Researcher: Which surface of the target does this nanobody cover?

Modeller: A face of beta strands with exposed hydrophobic side chains, bordered by charged helical and loop residues. The target is a Phage-Barnase-EndoU-ColicinE5/D-RelE like nuclease 2 domain-containing protein. All structures and binding changes here are computed, not measured.

Researcher: The target sequence is: MRRLSDYADRDIRLTDERLEHIEQRSEMKGQIDRIEETLQKPDDIRKSEQDEDVFLYYRQYDETRVTEKYLLVVVKIGVDSPFVITAFYTDRIKSGTVVDVE

The starting nanobody, numbered sequentially rather than by an antibody scheme, is: QVQLQESGGGLVQPGGSLRLSCAASGSTGRIAITGWYRQDPGKGRELVALIFDVGFEDYAGSVKGRFTISRDNAKNTVYLEMSSLKPEDTAVYYCNADVLKGEDTFEDFWGQGTQVTVSS

A model of the two together, with the target as the first chain:
């Protein structure tokens, strides 16, 4: 289990099971540093309209192993111990309530 | 326990279409992510499409623009609409549900697979 931090210095857990699930996509192998960077310095954060405790952190990268240039990290925060649900590369930012990171 | 039942596979010509269904039943926590994977003999499983309980979809590059994943919450069923099928789409297609149980524990459930064959 790893402990990551986000832009607000929250402790975000990444369990071994979640990492294994994420790494089923080969382009996600070895991407933990980018997962944490996305949490710490997101370009865009959206709150889920379907679960008020779920937030979508996006960061654009110029070089990826795929054509998609955004890393999305999906996080559950409104619990005692926040954690990463999943992460993957996408070329679409999902509509939703914008969260101001300033 | 979550049970997943796939249906809709079969034999189809190149350029044809199929709709796969994945019906979930049983005692469930919250299903966080549902997806379709496919596997050629002797190879690992390849992600095809995901749909998240937070309302978005993601696709493998090889199927973008041809496949659509969708969800009917009333029926607890996820669909994969496949169009413009190619011989390289031939595989066993598996449904997967990633279910949140408790605070932060996930459990994966898999269907038994449905064969899709694209052949002239």
């Amino acid at each position: 289990m790893r402990r990551l931090s986000d832009y607000a210095d929250r402790d975000i857990r990444l369990t071994d099971e979640r990492l294994e699930h994420i790494e089923q996509r080969s382009e996600m192998k070895g991407q933990i540093d980018r997962i944490e960077e996305t949490l710490q310095k997101p370009d865009d954060i959206r709150k889920s309209e379907q679960d008020e405790d779920v937030f979508l952190y996006y960061r654009q990268y110029d070089e990826t192993r795929v054509t998609e240039k955004y890393l999305l990290v999906v996080v559950k925060i409104g619990v005692d111990s926040p954690f990463v649900i999943t992460a993957f590369y996408t070329d679409r930012i999902k509509s939703g309530t914008v969260v101001d990171v300033e | 326990q979550v049970q997943l039942q796939e249906s809709g596979g079969g034999l189809v010509q190149p350029g044809g279409s199929l709709r796969l269904s994945c019906a979930a039943s049983g005692s469930t926590g919250r299903i966080a992510i549902t997806g379709w994977y496919r596997q050629d003999p002797g190879k690992g499983r390849e992600l095809v499409a995901l749909i998240f309980d937070v309302g978005f979809e993601d696709y493998a590059g090889s199927v973008k623009g041809r496949f659509t994943i969708s969800r009917d919450n009333a029926k607890n069923t996820v669909y994969l609409e496949m169009s413009s099928l190619k011989p390289e789409d031939t595989a066993v297609y598996y449904c997967n549900a990633d279910v949140l149980k408790g605070e932060d524990t996930f459990e994966d459930f898999w269907g038994q697979g449905t064969q899709v064959t694209v052949s002239s």

In the binder's CDR3, Asp104 touches target Phe83 and forms a salt bridge with target Arg13. What does Asp104Pro do?

Modeller: Predicted affinity is much higher, and this becomes the running best. Proline gives up the salt bridge but lies against target Arg13, Thr15 and Phe83. Its ring probably stiffens the loop in a shape that suits this patch.

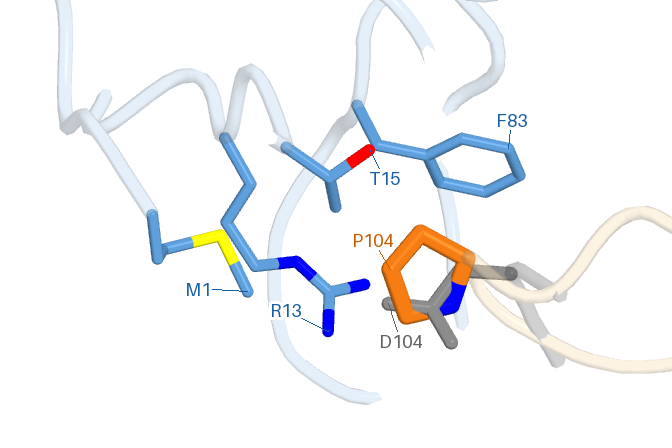
Asp104Pro, with the old side chain gray, the new one orange, and target residues including Arg13, Thr15 and Phe83 blue. In every panel, a dashed line is a polar contact in that particular model; some don't hold up in repeat predictions, and the text doesn't count them.

Researcher: And Phe52Ser + Glu103Thr + Phe106Tyr? Phe52, in CDR2, contacts target Thr86 and Phe88. In CDR3, Glu103 touches target Phe83, and Phe106 meets target Arg18, Phe83 and Ile85.

Modeller: These are expected to hurt badly. No reliable binding arrangement emerges, so the new contacts are unknown. Removing one aromatic ring and making another more polar may weaken both hydrophobic patches.

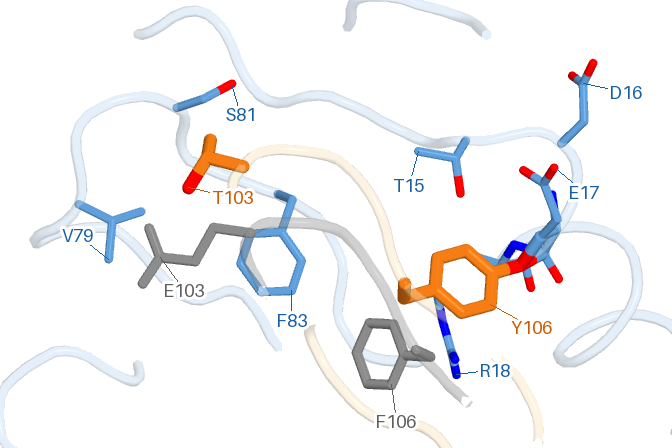
Phe106Tyr + Glu103Thr near target Glu17, Arg18 and Phe83.

Researcher: What about Leu50Ile + Phe106Tyr + Asp108Asn? Leu50 in CDR2 touches target Arg25, and Asp108 in CDR3 sits near the similarly charged target Glu17.

Modeller: Predicted affinity is far lower. The binder shifts: Ile50 meets target Phe88, Asn108 meets target His21, and Tyr106 keeps only target Phe83. The hydroxyl may fit poorly, though its effect isn't isolated.

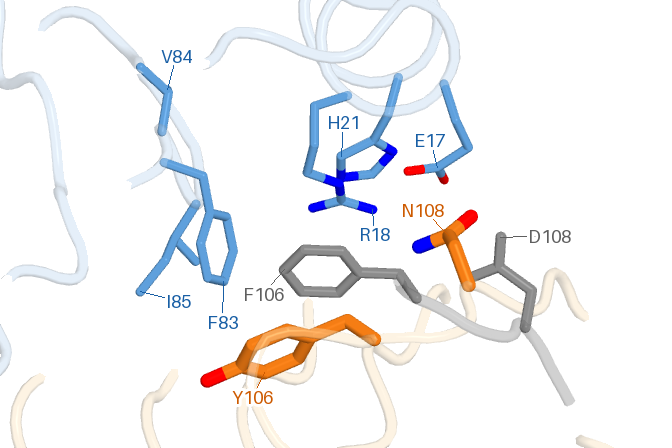
Phe106Tyr + Asp108Asn with target Arg18, His21, Phe83 and Ile85.

Researcher: Glu103Trp replaces the glutamate lying against target Phe83. How does it fare?

Modeller: It is expected to hurt. Tryptophan reaches target Arg13 and Ser81 as well as Phe83, but binder Pro104 loses target Arg13 and Thr15. The large ring seems to displace its neighbour.

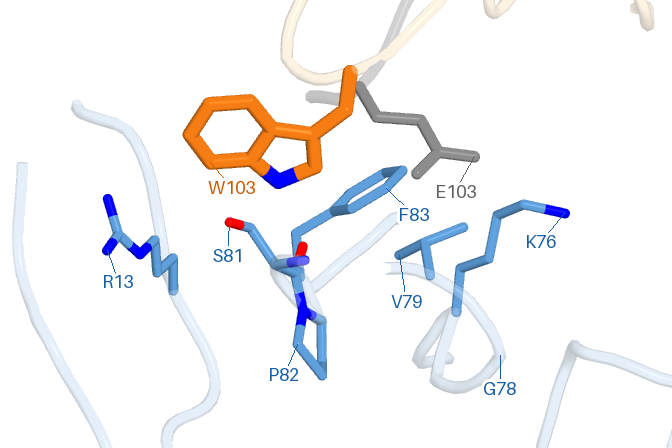
Glu103Trp beside target Arg13, Ser81 and Phe83.

Researcher: And Phe106Trp alone, where phenylalanine meets target Arg18, Phe83 and Ile85?

Modeller: That gives much lower predicted affinity. Tryptophan keeps those partners, but contacts rearrange elsewhere, with binder Ile33 leaving target Thr86. The local contacts don't explain the drop; perhaps the extra bulk changes how the binder sits.

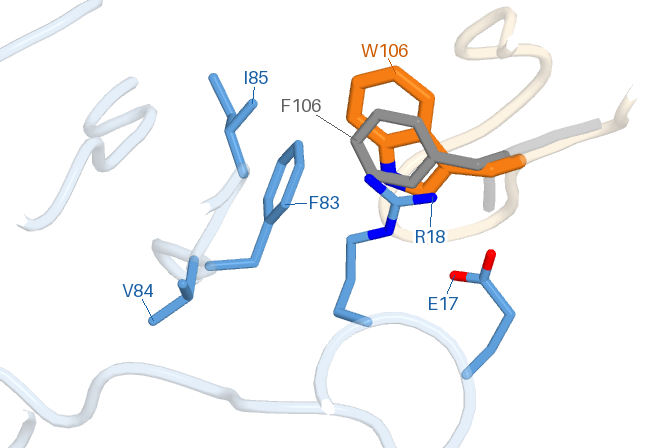
Phe106Trp among target Arg18, Phe83 and Ile85.

Researcher: Phe52Tyr + Pro104Arg changes the ring on target Thr86 and Phe88, and the proline on target Arg13, Thr15 and Phe83. What happens?

Modeller: Predicted affinity is lower. Tyr52 keeps the same partners, while Arg104 loses target Thr15 and brings positive charge close to target Arg13. Repulsion and a looser loop are plausible causes.

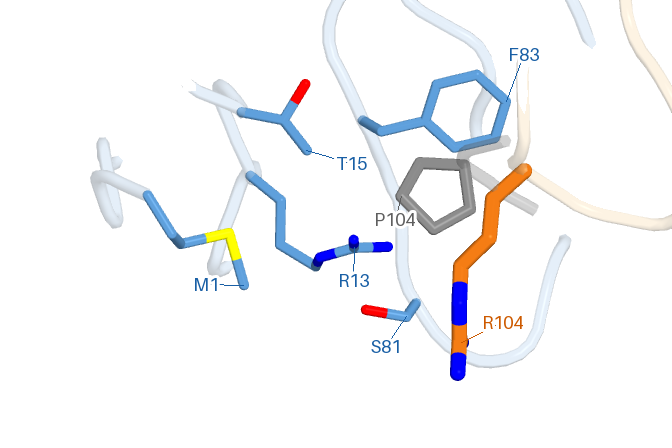
Pro104Arg near target Arg13, Thr15 and Phe83.

Researcher: What of Leu50Lys + Asp98Pro + Leu100Ile? Leu50 touches target Arg25. In CDR3, Asp98 pairs with target Arg18, near Glu17 and His21, while Leu100 contacts target Lys76 and Phe83.

Modeller: The combination is expected to hurt severely, and the binder cannot be placed with confidence. Lysine may repel target Arg25, while proline removes a charge partner and could distort the backbone.

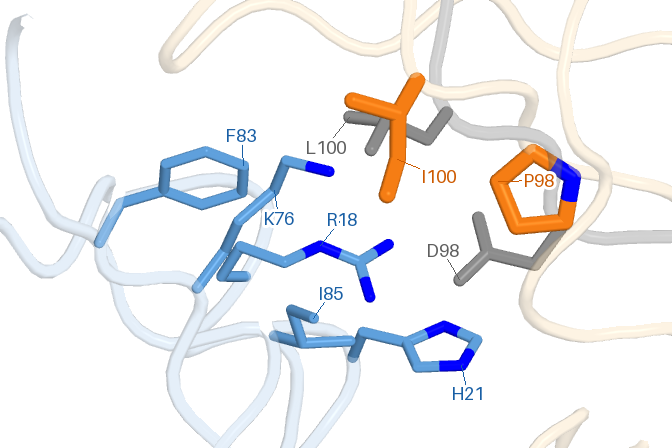
Leu100Ile + Asp98Pro with target Arg18, His21, Lys76 and Phe83.

Researcher: In CDR2, the Gly55 backbone hydrogen-bonds to target Lys94, and Glu57 grazes target Arg92. Does Gly55Phe + Glu57Gln matter?

Modeller: Predicted affinity is about the same, so neither is kept. Phe55 rests against target Arg92 and Lys94, and Gln57 hydrogen-bonds to that arginine. However, binder Phe52 loses target Thr86 and Phe88, which may cancel the gains.

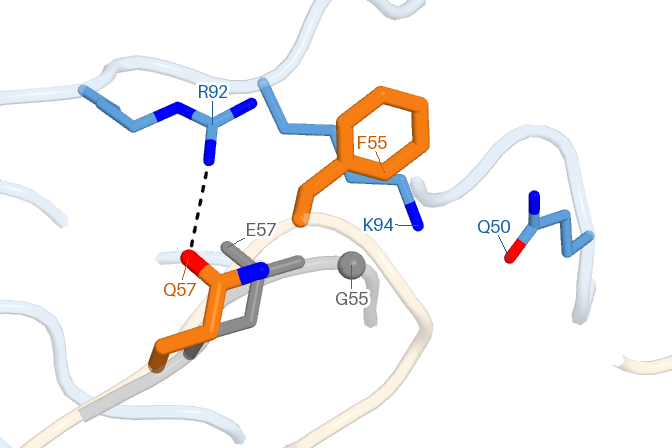
Gly55Phe + Glu57Gln beside target Gln50, Arg92 and Lys94.

Researcher: How about Pro104Val, at the contact with target Arg13, Thr15 and Phe83?

Modeller: Far lower predicted affinity follows. Valine keeps target Arg13 and Phe83 but misses Thr15, and binder Glu103 leaves target Phe83. This suggests that proline's backbone constraint matters more than simply being small and nonpolar.

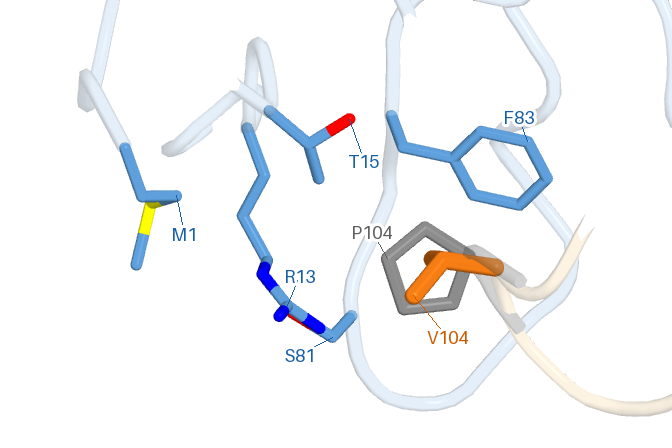
Pro104Val with target Arg13, Thr15 and Phe83.

Researcher: And Phe52Trp, enlarging the ring on target Thr86 and Phe88?

Modeller: It is expected to hurt greatly. Tryptophan contacts target Val74 and Ile85 instead, apparently too large to occupy the phenylalanine's place.

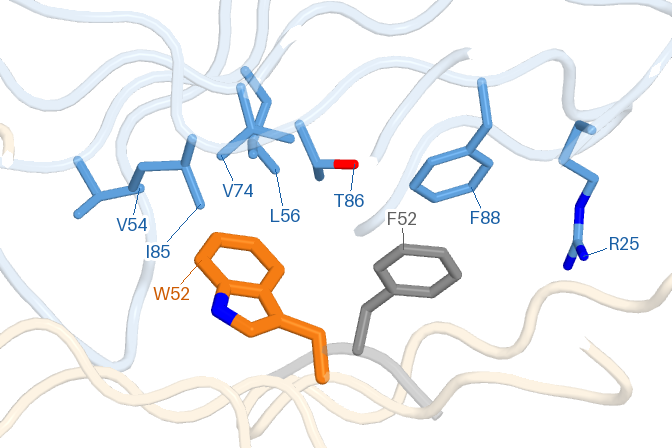
Phe52Trp among target Val74, Ile85, Thr86 and Phe88.

Researcher: Binder Val54, in CDR2, touches target Leu56 and Val74. What does Val54Leu + Pro104Ile do, with the proline by target Thr15 also replaced?

Modeller: Predicted affinity comes out lower. Leu54 trades those hydrophobic contacts for a backbone hydrogen bond to target Lys94. Ile104 retains all of proline's partners, so the cost may lie in CDR2 packing, CDR3 stiffness or both.

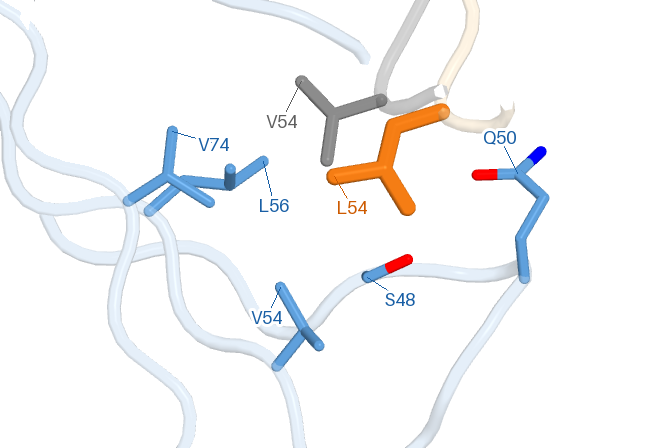
Binder Val54Leu near target Ser48, Val54, Leu56 and Val74.

Researcher: Consider Phe52Leu + Asp53Asn + Asp98Glu. Phe52 lies on target Thr86 and Phe88, neighbouring Asp53 brushes target Gln50, and Asp98 pairs with target Arg18.

Modeller: Predicted affinity is essentially unchanged, and the running best stays. Leu52 meets target Val74 and Thr86, Asn53 remains marginal, and Glu98 keeps the salt bridge while still near target Glu17. These look like roughly even exchanges.

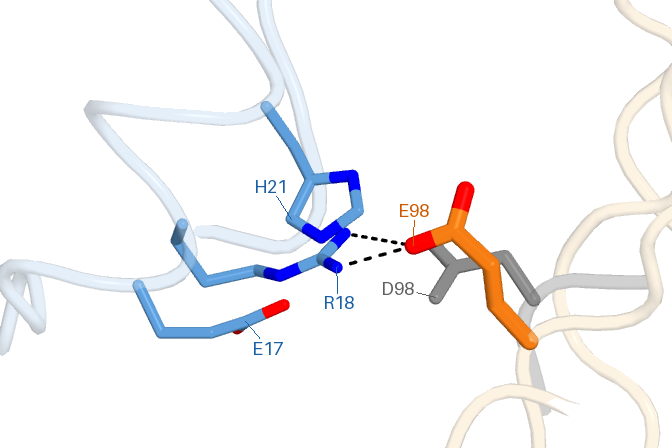
Asp98Glu beside target Glu17, Arg18 and His21.

Researcher: Pro104Asn + Phe106Pro replaces two residues that share target Phe83. What is predicted?

Modeller: Much lower predicted affinity, with no trustworthy placement of the binder. Moving the proline and removing the aromatic ring probably disrupts both the shape and the packing of CDR3.

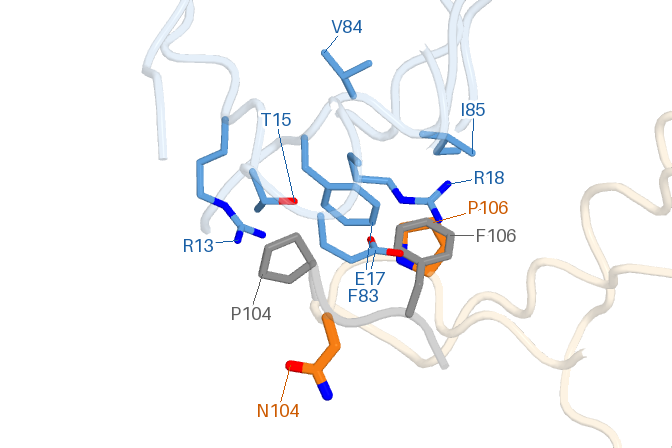
Phe106Pro + Pro104Asn with target Arg13, Arg18, Phe83 and Ile85.

Researcher: Phe56 in CDR2 contacts target Tyr58, Leu72, Phe88, Thr90, Arg92 and Lys94. What about Phe56Met?

Modeller: It is expected to make little difference and isn't carried forward. Methionine keeps all those partners except target Tyr58, suggesting that an aromatic ring is dispensable here.

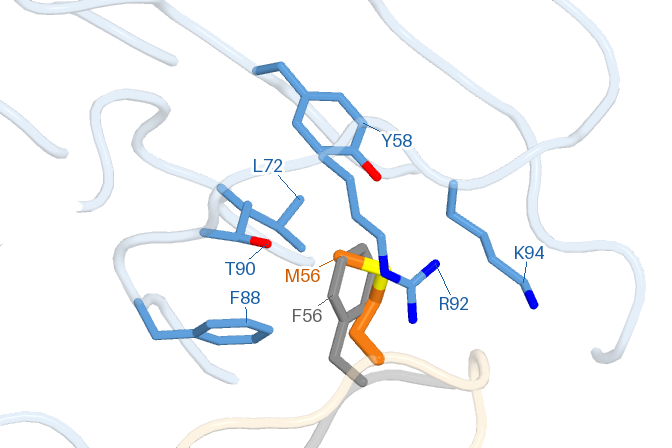
Phe56Met among target Tyr58, Leu72, Phe88 and Lys94.

Researcher: And Leu100Phe + Glu103Asp + Phe106Val, where all the original residues touch target Phe83?

Modeller: Together they are expected to hurt considerably, and the modelled complex is too uncertain to read contacts from. Enlarging one hydrophobic side chain while shrinking another may spoil the fit around that target ring.

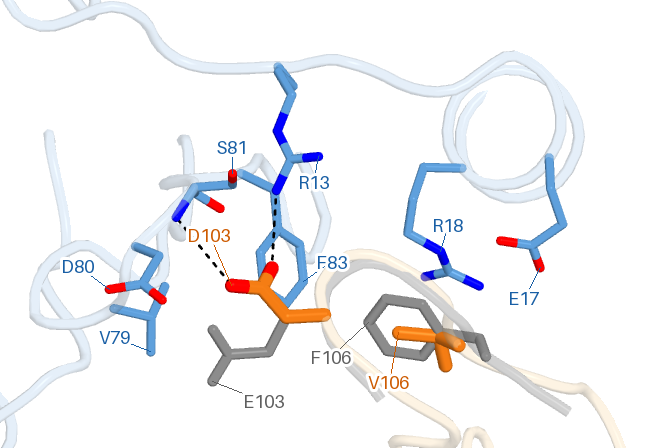
Glu103Asp + Phe106Val near target Arg13, Arg18 and Phe83.

Researcher: Phe56Pro + Glu103Asp changes the broad contact around target Leu72 and Phe88, and the glutamate on target Phe83. How does it fare?

Modeller: Predicted affinity is higher, and both substitutions join the running best. Pro56 keeps target Leu72, Phe88 and Lys94. Asp103 stays on target Phe83 and gains a salt bridge to target Lys76, despite approaching target Asp80. That bridge or a stiffer CDR2 could be responsible, as neither substitution appears alone.

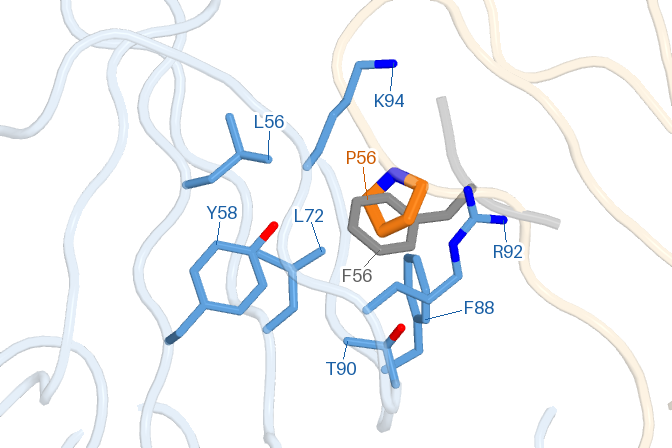
Phe56Pro with target Leu56, Leu72, Phe88 and Lys94.

Researcher: What about Phe52Leu + Asp58Tyr + Asp98Glu? Phe52 now touches target Val74, Thr86 and Phe88. Asp58 in CDR2 pairs with target Arg25 and touches Phe88, while Asp98 bonds to target Arg18 and His21, near Glu17.

Modeller: This variant is expected to help and becomes the running best. Leu52 keeps the same partners. Tyr58 loses the salt bridge but lies against target Arg25 and Phe88 and hydrogen-bonds to target Glu27. Glu98 pairs with target Arg18, now clear of Glu17. Tyrosine is a plausible contributor, since the other two appear in an earlier neutral variant, but that background differs.

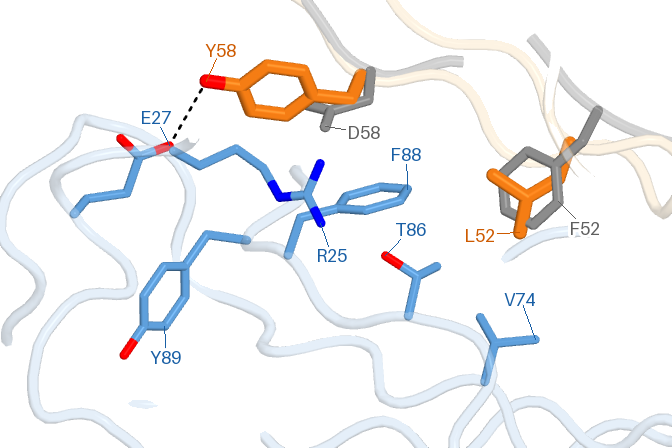
Asp58Tyr + Phe52Leu beside target Arg25, Glu27, Val74 and Phe88.

Researcher: Leu50 now only skims target Arg25, and Glu98 contacts target Arg18 and His21. What does Leu50Tyr + Glu98Phe do?

Modeller: It leaves predicted affinity far lower. Tyr50 hydrogen-bonds to target Arg25 and touches Phe88, while Phe98 rests on target Arg18 without a salt bridge and loses His21. The missing charge pair may outweigh the added contacts.

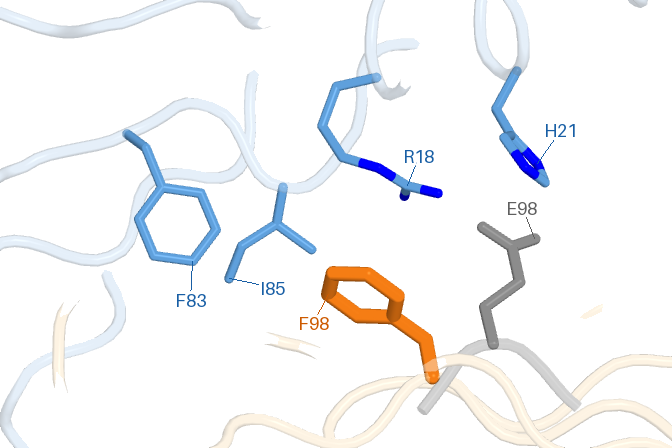
Glu98Phe near target Arg18, His21, Phe83 and Ile85.

Researcher: And Tyr58Arg + Asp103Asn + Pro104Gly? Tyr58 meets target Arg25, Glu27 and Phe88, Asp103 pairs with target Lys76, and Pro104 covers target Arg13, Thr15 and Phe83.

Modeller: These are expected to hurt a great deal. Arg58 forms salt bridges with target Glu27 and Glu68, but Asn103 has no lasting contact and Gly104 hardly reaches the target. Loosening CDR3 probably costs more than the new bridges return.

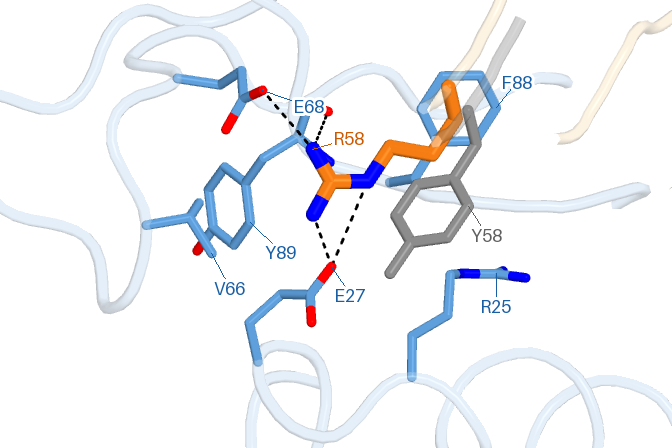
Tyr58Arg with target Arg25, Glu27, Glu68 and Phe88.

Researcher: Which design is best overall?

Modeller: The one carrying Phe52Leu + Phe56Pro + Asp58Tyr + Asp98Glu + Glu103Asp + Asp104Pro. Its predicted affinity is much higher than the starting nanobody's, and its interface is modelled confidently.

Its sequence is: QVQLQESGGGLVQPGGSLRLSCAASGSTGRIAITGWYRQDPGKGRELVALILDVGPEYYAGSVKGRFTISRDNAKNTVYLEMSSLKPEDTAVYYCNAEVLKGDPTFEDFWGQGTQVTVSS

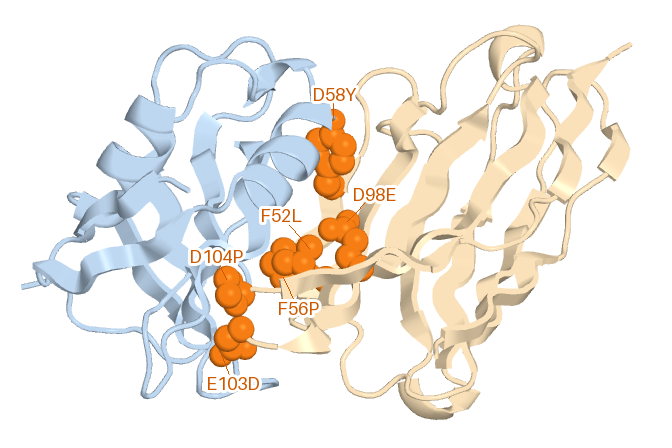
The whole final complex, with the target pale blue, the binder pale orange, and side chains that differ from the start as orange spheres.

Researcher: So what does this target want from a binder?

Modeller: The predictions favor a CDR3 fitted closely around target Phe83, using Leu100, Pro104 and Phe106. Single substitutions support the proline and phenylalanine most clearly. Beside them, the favored designs carry acidic side chains: aspartate or glutamate at 98 for target Arg18, and Asp103 for target Lys76.

In CDR2, they favor modest nonpolar side chains, Leu52, Val54 and Pro56, over the target's strands, with Tyr58 reaching target Arg25, Glu27 and Phe88, although that evidence comes from combined substitutions. The binder's framework completes the interface, with Tyr37 on target Gln24, Leu47 on target Arg25, and Lys64 pairing with target Glu68 and Asp91.

They argue against tryptophan at binder positions 52, 103 and 106, against replacing Pro104 or Phe106, and, less certainly, against removing the acid at 98. On this surface, added contacts are not expected to help if they disturb the fit of the loops.